# Changes to an antibody Fv against a bacterial COP-associated protein

The target was the bacterial COP-associated protein: MKTLKIKGMSCQHCVKSVKKALEEIEGISNVAVDLQTGEATFEETRPVDGSIIREKIQKAGYELG

The starting Fv, numbered sequentially along each chain, was: VH: QVQLVQSGAEVKKPGSSVKVSCKASGGTFEGGLLSWVRQAPGQGLEWMGWIRPHHGDANYAQKFQGRVIITADESSNTAYMELNSLKSEDTAVYYCAKRVFTEVYYGGYTTYKIRDIWGQGTMVTVSS VL: DIVLTQTPLSLPVSLGDQASISCRSSQSLEDSFGENSLHWYLQKPGQSPKLLIYKASNRASGVPDRFSGSGSGTDFTLKISRVEAEDLGVYFCSQTWDVNSITFGAGTKLELK

Backbone model:
């Protein structure tokens, strides 16, 4: 299980968007996003390149902590 | 090709308001942020705030909090920036801008190319 | 707010010169994956800014390879190996590390001697 800090989330729409962005990445499962802590957690079913995660999050309009 | 097309130049008196439009042409706003940035004559760039057009949530630079309202109408592919209580110091070119991420398939995996699109700018002149 | 300090503010050159522009951040712009949210723009007179370099070192599409970006953390550099007339204008750095408070450097004017 991995944990990411996500900057820029302000509402439940943001939670849904971050969850969707991460779920679109092949090899990521069990995504949970907590608005109050600004954290996303997930499991990797195979190794996932961190640059892909970063770019998906940035494309959605957020940044990594 | 998506372009950002802004409304025309405006001349305003101090104390009034201006509302500048920014329309996506040749496509739609996608996900992500649309920012408003201004530049006073001979000066640098100053970020005013952004909106997520798909969500409607906006965030403002502290300097403009309380004076700026950024909105979007997704059905018309148009975003707006309204600046209230205008002062002569607000004389500037106002730009809308969006970062675009294009998927690229290479070597059996996906990556992204990043570019910006900027509107042509809207000159707002505040004079008495 | 994250302050970006550019030096020099004015850089007179002759065509063919090397040029180097510094951007220093008041805090690290590095994320947990080791990438830096620092970008470089060129603005020519009468035009909108144009992205040159994103994430410290990646050239945007169509940008000649004489442009290069480097640095990490708080110190970043844009280099032009051989200045051409089309490179004249004002260069800005910008950070998106704090997505809720995006900031720009004051600019560096690249101009002929």
């Amino acid at each position: 299980m991995k944990t990411l800090k996500i900057k820029g989330m302000s509402c439940q729409h943001c939670v849904k968007s971050v969850k969707k962005a991460l779920e679109e990445i092949e090899g990521i499962s069990n995504v949970a996003v907590d608005l109050q802590t600004g954290e996303a957690t997930f499991e990797e079913t195979r190794p996932v390149d961190g640059s892909i995660i970063r770019e998906k999050i940035q494309k959605a309009g957020y940044e990594l902590g | 090709q998506v372009q950002l097309v802004q409304s025309g130049a405006e001349v305003k008196k101090p104390g009034s308001s201006v509302k500048v439009s920014c329309k996506a042409s040749g496509g739609t706003f996608e996900g992500g942020l649309l920012s408003w940035v201004r530049q006073a004559p001979g000066q640098g760039l100053e970020w005013m705030g952004w909106i997520r057009p798909h969500h409607g949530d906006a965030n403002y630079a502290q300097k403009f909090q309380g004076r700026v309202i950024i909105t979007a109408d997704e059905s018309s592919n148009t975003a707006y920036m309204e600046l209230n209580s205008l002062k002569s110091e607000d004389t500037a070119v106002y730009y809308c801008a969006k970062r675009v991420f294009t998927e690229v398939y290479y070597g059996g995996y996906t990556t992204y190319k990043i570019r910006d699109i900027w509107g042509q700018g809207t000159m707002v002149t505040v004079s008495s | 707010d994250i302050v970006l300090t550019q030096t020099p503010l004015s850089l007179p050159v002759s065509l063919g010169d090397q040029a180097s522009i510094s951007c220093r951040s008041s805090q690290s712009l590095e994320d947990s994956f080791g990438e830096n949210s620092l970008h470089w723009y060129l603005q020519k007179p009468g035009q909108s800014p144009k992205l040159l370099i994103y994430k410290a070192s990646n050239r945007a599409s169509g940008v000649p390879d004489r442009f290069s970006g480097s640095g990490s953390g708080t110190d970043f550099t844009l280099k032009i190996s051989r200045v051409e007339a089309e490179d004249l204008g004002v260069y800005f750095c910008s950070q998106t590390w704090d997505v809720n408070s995006i900031t720009f450097g004051a600019g560096t004017k690249l101009e002929l001697k």

All structures and binding changes here came from a model's predictions of each variant's interface, not from measurement.

## VH Tyr112→Ser

Grafting VH Tyr112→Ser onto the starting design loosened its predicted grip on the target. This CDR-H3 tyrosine had packed against Glu55 on a target helix. Serine hydrogen-bonded to Glu55 instead, while VL Lys55 moved its salt bridge from that glutamate to the target's Glu63. A small polar contact apparently could not replace the ring's broad surface.

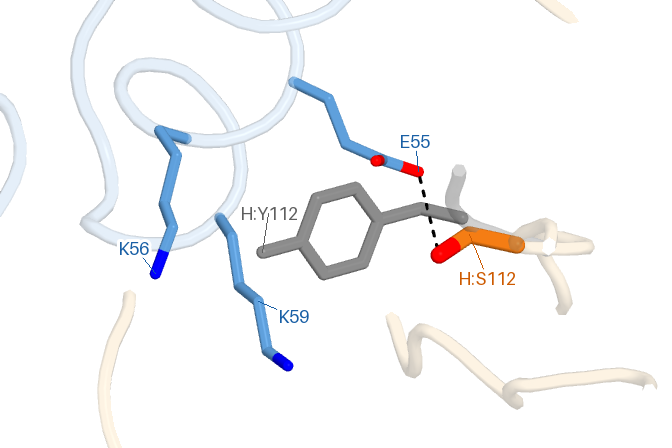
VH Tyr112→Ser near target Glu55, Lys56 and Lys59, with the old side chain in gray, the new one in orange and target residues in blue. These views use one predicted model apiece and draw its polar contacts as dashes; the discussion ignores those that don't recur across predictions.

## VH Arg52→Lys

For VH Arg52→Lys, the computed verdict was detrimental. In CDR-H2, arginine had hydrogen-bonded to the backbone of target Gly8 and Gly61 and lain against Tyr62. The lysine candidate could not be placed reliably. Charge alone seemed insufficient, perhaps because bridging two stretches of backbone needed arginine's flat, branched tip.

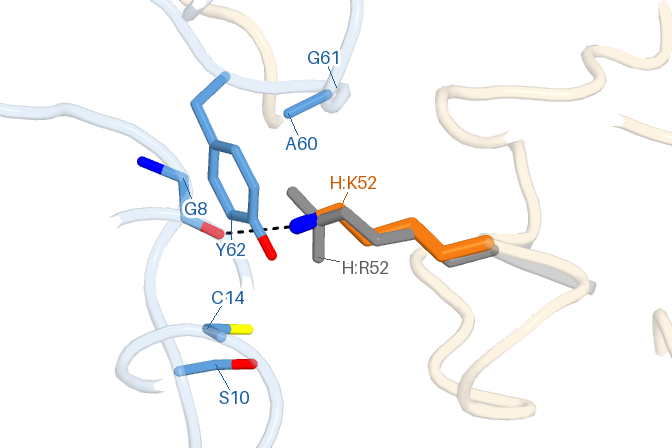
VH Arg52→Lys near target Gly8, Gly61 and Tyr62.

## VL Glu35→Trp

With VL Glu35→Trp, binding was expected to stay about level with the working design. This CDR-L1 glutamate had packed against target Arg54 and formed a salt bridge with it. Tryptophan rested against Ser51 and Arg54, so added surface may have offset the lost charge pair. Glutamate was retained.

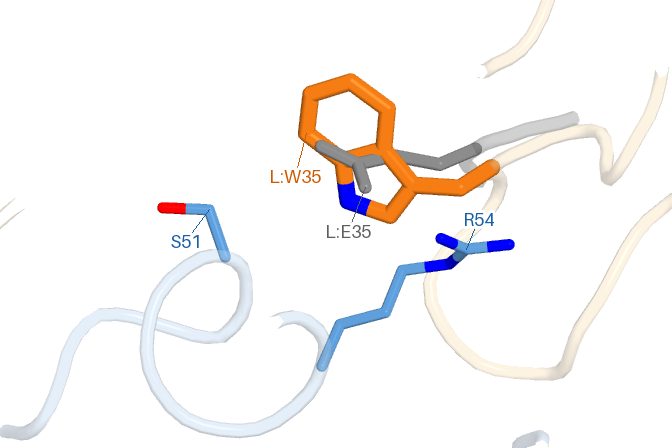
VL Glu35→Trp near target Ser51 and Arg54.

## VH Arg52→Phe

The takeaway for VH Arg52→Phe was that predicted binding deteriorated sharply. No dependable pose emerged. A phenyl ring cannot donate the hydrogen bonds that arginine had made to target Gly8 and Gly61, which probably explained why it fared even worse than lysine.

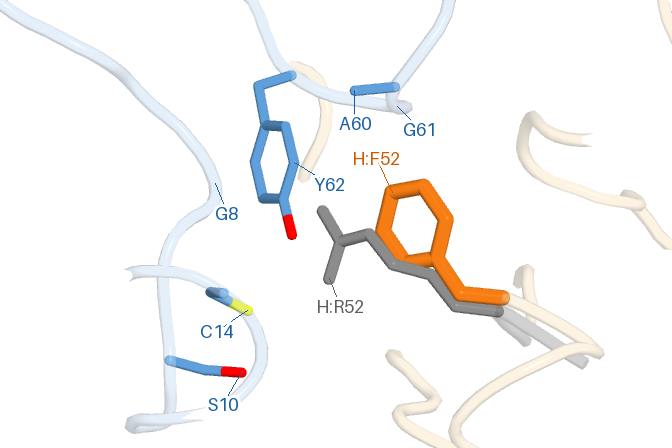
VH Arg52→Phe, laid onto the earlier design's pose, near target Gly8, Gly61 and Tyr62.

## VH Tyr112→Arg

Placing VH Tyr112→Arg on the working design greatly loosened its modelled grip. Tyrosine's packing on target Glu55 gave way to an uncertain pose. Arginine might have paired with that glutamate, but the target's Lys56 and Lys59 lay nearby and could have repelled it. Like serine, it also lacked the aromatic ring.

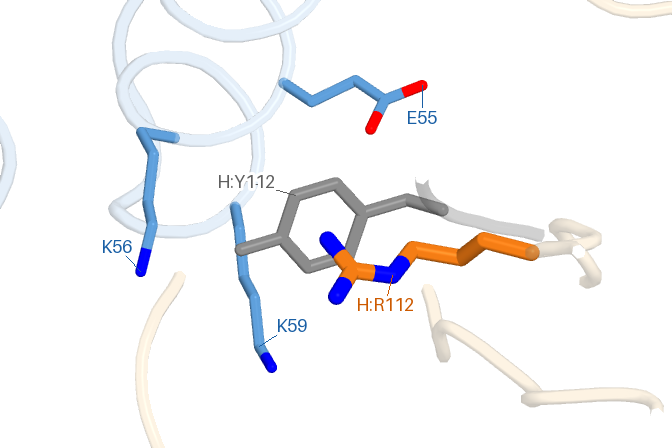
VH Tyr112→Arg beside target Glu55, Lys56 and Lys59.

## VH Leu33→Glu

The VH Leu33→Glu candidate was judged strongly detrimental to predicted binding. This CDR-H1 leucine had sat against target Gly61, and with glutamate the model found no convincing arrangement. Glycine offers no side chain to pair with a charge, so burying a carboxylate there was probably costly.

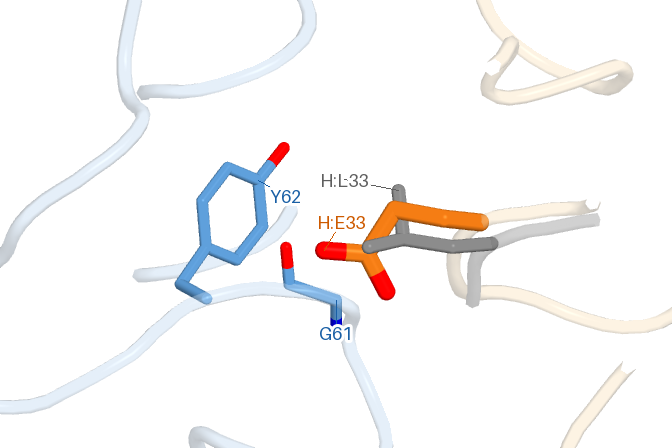
VH Leu33→Glu near target Gly61 and Tyr62.

## VL Asp31→Tyr

Once VL Asp31→Tyr was introduced, expected binding fell far below that of the working design. The CDR-L1 aspartate had formed a salt bridge with target Arg54, whereas the tyrosine candidate had no trustworthy pose. Lost charge, added bulk or both could have been responsible.

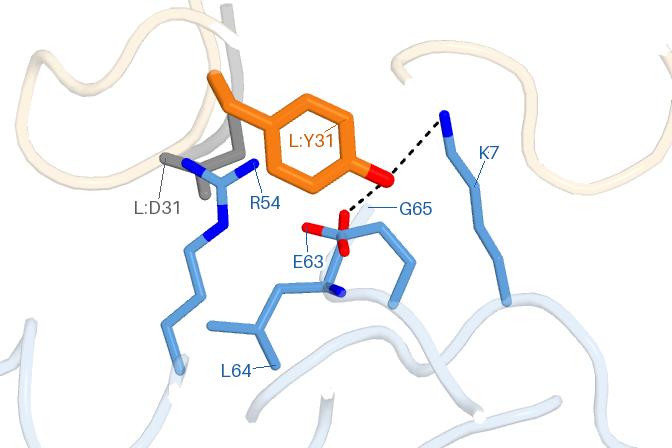
VL Asp31→Tyr near target Arg54, Glu63 and Leu64.

## VH Thr111→Val

For VH Thr111→Val, predicted binding held steady. This CDR-H3 threonine had only grazed target Glu55, and the similarly sized valine made no lasting contact. Elsewhere, VH Glu103 gained a salt bridge with target Lys56, while VL Phe33 lost its packing on target Arg54. The threonine hydroxyl seemed to matter little, and the change was not kept.

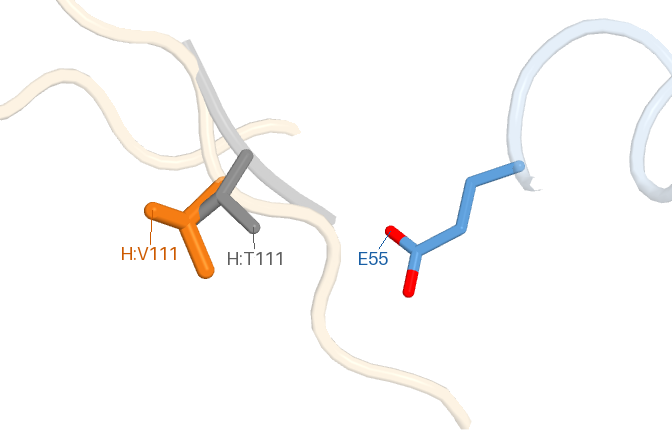
VH Thr111→Val near target Glu55.

## VH Gly31→Glu

Adding VH Gly31→Glu improved the predicted grip on the target. Glycine in CDR-H1 had merely brushed target Lys59. Glutamate packed against Ala60 at the end of that helix, and VH Tyr112 gained packing on Lys59. The new side chain probably filled unused space while bringing negative charge near a lysine. This candidate became the working design.

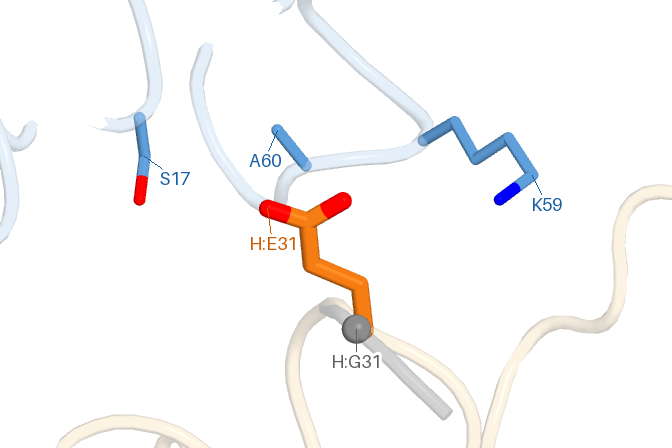
VH Gly31→Glu near target Ser17, Lys59 and Ala60.

## VH Thr111→Gly

The computed verdict on VH Thr111→Gly was inconsequential. Glycine, like threonine, made only glancing contact with target Glu55. Together with the valine result, this suggested that the side chain contributed little to the interface. Threonine stayed.

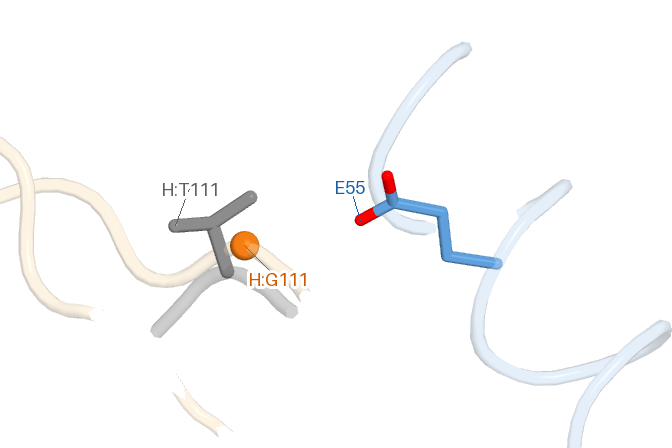
VH Thr111→Gly near target Glu55.

## VL Val99→Ile

With VL Val99→Ile, binding was expected to increase over the working design. Both residues packed against target Lys7 and Glu63 from CDR-L3, so the contacts did not explain the gain. One extra carbon may simply have made a snugger fit. The change was carried forward.

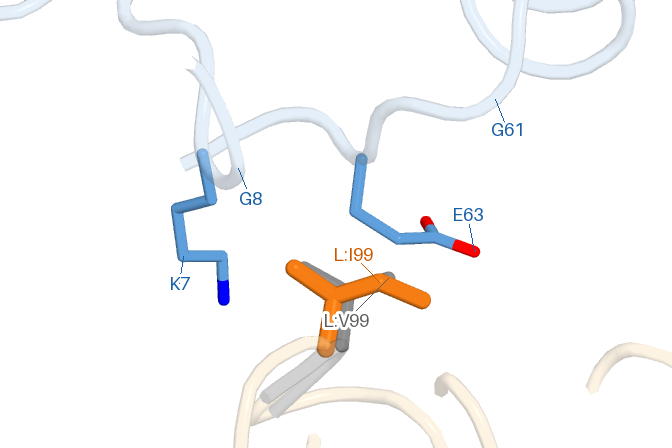
VL Val99→Ile near target Lys7 and Glu63.

## VL Phe33→Tyr

The lesson of VL Phe33→Tyr was that predicted binding improved. The CDR-L1 ring kept its packing against target Leu4, Arg54 and Leu64, and tyrosine added a hydrogen bond to the backbone of Lys5 in a target strand. VL Asp31 also gained packing on target Leu64, as did VL Thr96 on target Glu63. The hydroxyl apparently found a polar partner without disturbing the ring's hydrophobic seat. Tyrosine joined the working design.

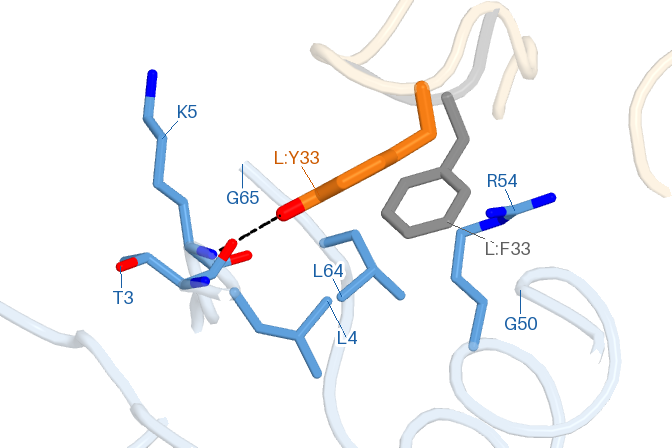
VL Phe33→Tyr among target Leu4, Lys5, Arg54 and Leu64.

## VL Ile99→Trp

Grafting VL Ile99→Trp onto the working design severely weakened its predicted hold. Isoleucine had packed on target Glu63, and tryptophan spread across Gly8, Gly61 and Tyr62 as well. However, VL Ser32 lost its backbone-to-backbone hydrogen bond with target Gly65, VL Thr96 lost its hydrogen bond to Glu63, and VL Asp31 came close to that like-charged glutamate. A site that welcomed one extra carbon seemed unable to take an indole without displacing its neighbors.

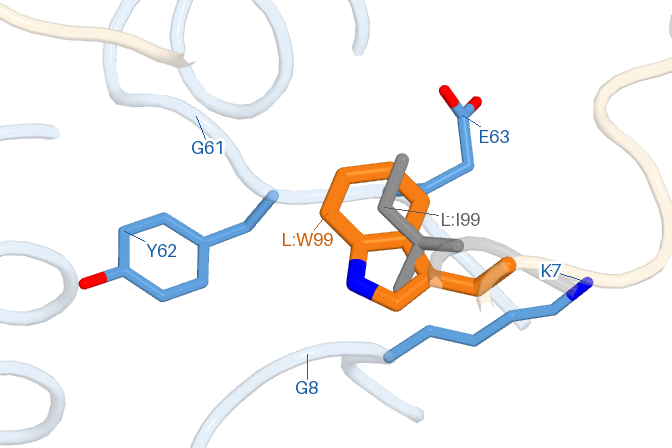
VL Ile99→Trp near target Gly8, Gly61, Tyr62 and Glu63.

## VL Trp97→Leu

The model rated VL Trp97→Leu as highly detrimental. This CDR-L3 tryptophan had hydrogen-bonded to target Lys7 through its own backbone, whereas leucine only skimmed Lys7 and Glu63. VL Thr96 lost its hold on target Glu63, and VL Asp31 again approached that negative charge. Leucine has the same backbone atoms, so the old side chain had probably helped position the loop.

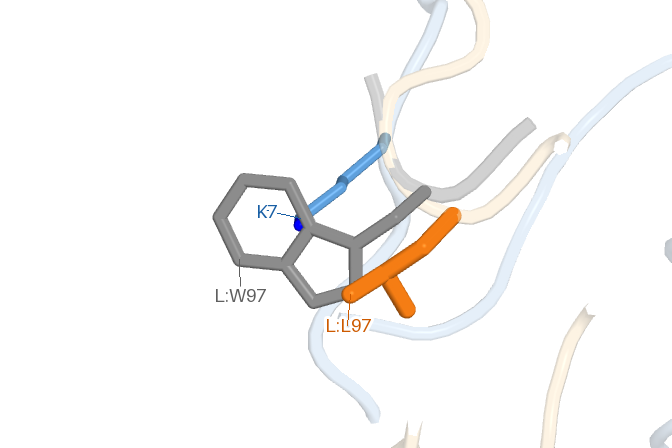
VL Trp97→Leu near target Lys7.

## VH Phe101→Tyr

After VH Phe101→Tyr, expected binding remained roughly level. Phenylalanine in CDR-H3 had packed on the target's helical Gln58 and Lys59, while tyrosine kept only Lys59. Unlike the hydroxyl at VL position 33, this one gained no hydrogen bond to the target, which may explain the lack of benefit. Phenylalanine was retained.

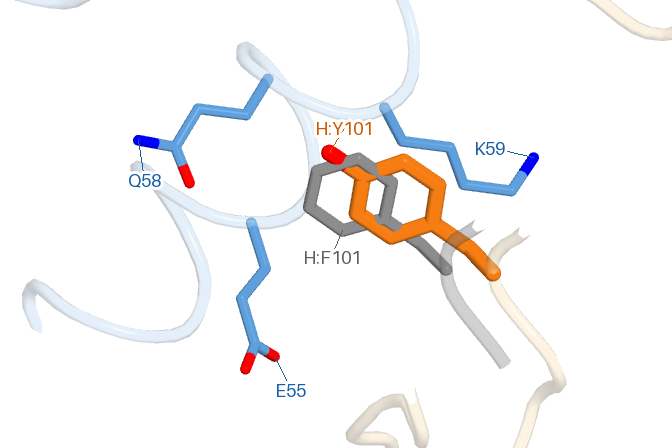
VH Phe101→Tyr near target Gln58 and Lys59.

## VL Ser37→Phe

The upshot of VL Ser37→Phe was a steep decline in predicted binding. The CDR-L1 serine had hydrogen-bonded to target Glu63, which phenylalanine could only lean against. Contacts also disappeared between VL Asp31 and target Leu64, between the backbones of VL Ser32 and target Gly65, and between VL Tyr33 and target Leu4. The ring likely pushed the loop out of place while depriving a carboxylate of a partner.

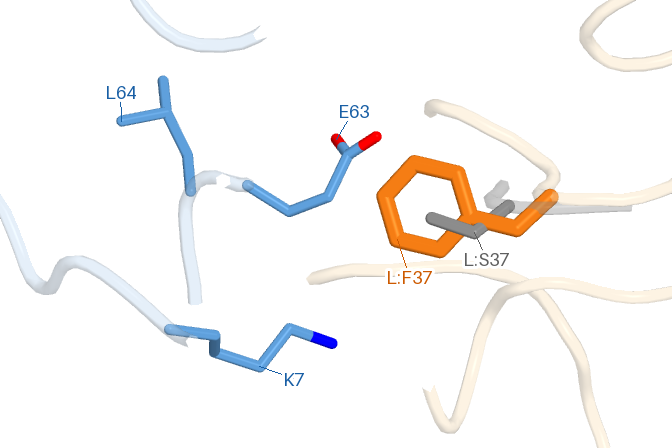
VL Ser37→Phe near target Lys7, Glu63 and Leu64.

## VL Trp97→Phe

Putting VL Trp97→Phe into the working design left its modelled grip essentially unchanged. The backbone hydrogen bond to target Lys7 survived. VL Lys55 gained a salt bridge with target Glu55, and VL Thr96 lost packing on target Glu63. Set beside the leucine result, this suggested that either aromatic ring could support the loop. Tryptophan stayed.

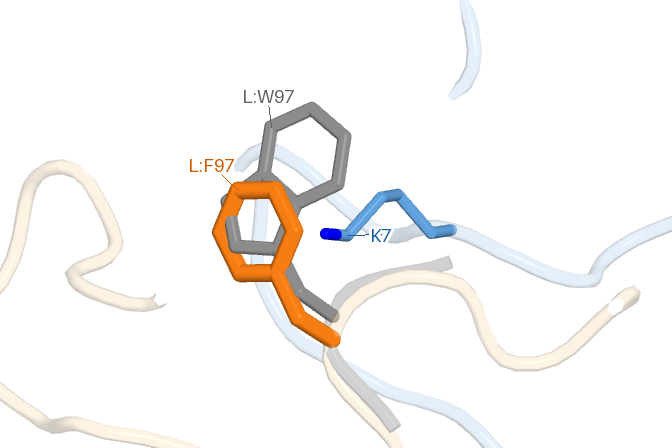
VL Trp97→Phe near target Lys7.

## The final design

The best design combined VH Gly31→Glu, VL Val99→Ile and VL Phe33→Tyr, and was predicted to bind far better than the starting Fv.

Its sequence was: VH: QVQLVQSGAEVKKPGSSVKVSCKASGGTFEEGLLSWVRQAPGQGLEWMGWIRPHHGDANYAQKFQGRVIITADESSNTAYMELNSLKSEDTAVYYCAKRVFTEVYYGGYTTYKIRDIWGQGTMVTVSS VL: DIVLTQTPLSLPVSLGDQASISCRSSQSLEDSYGENSLHWYLQKPGQSPKLLIYKASNRASGVPDRFSGSGSGTDFTLKISRVEAEDLGVYFCSQTWDINSITFGAGTKLELK

In its confidently modelled interface, VH Glu31 packed on target Lys59 and Ala60 and formed a salt bridge with Lys59. VL Asp31 lay against target Leu64, no longer paired with Arg54.

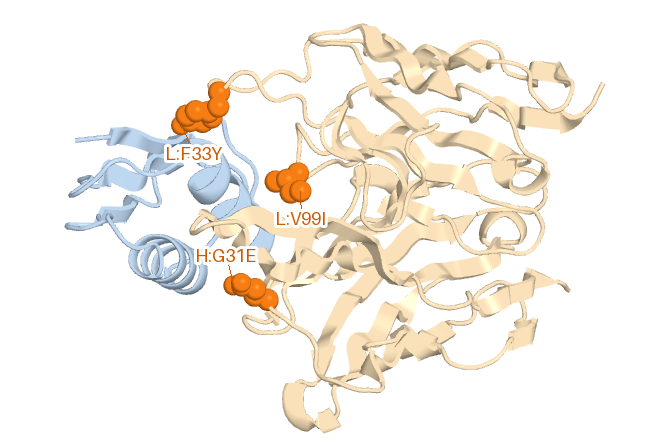
The final complex, with the target in pale blue, the binder in pale orange and side chains that differ from the start as orange spheres.

## What this target wants from a binder

On VH, the predictions favored arginine at 52 for the exposed backbone of target Gly8 and Gly61, with nonpolar leucine at 33 against Gly61. Along the target helix carrying Glu55 and Lys59, they favored aromatic rings at VH 101 and 112 and glutamate at VH 31. VH His55 and Asp57 held the target's Ser10 to Ser17 region, but were never varied.

On VL, the predictions favored tyrosine at 33, covering target Leu4, Arg54 and Leu64 while reaching the Lys5 backbone. Around target Lys7 and Glu63, they favored an aromatic residue at VL 97, a medium-sized branched one at VL 99, and small hydrogen-bonding side chains such as VL Ser37 and Thr96. VL Ser32 secured target Gly65 through its backbone. VH 111 and VL 35 tolerated the changes tried, without gain.

The predictions argued against replacing VH Arg52 even with lysine, putting negative charge at VH 33, giving up the rings at VH 112 or VL 97, and forcing bulky aromatics into VL 31, 37 or 99. They favored modest additions that preserved the surrounding hydrogen bonds.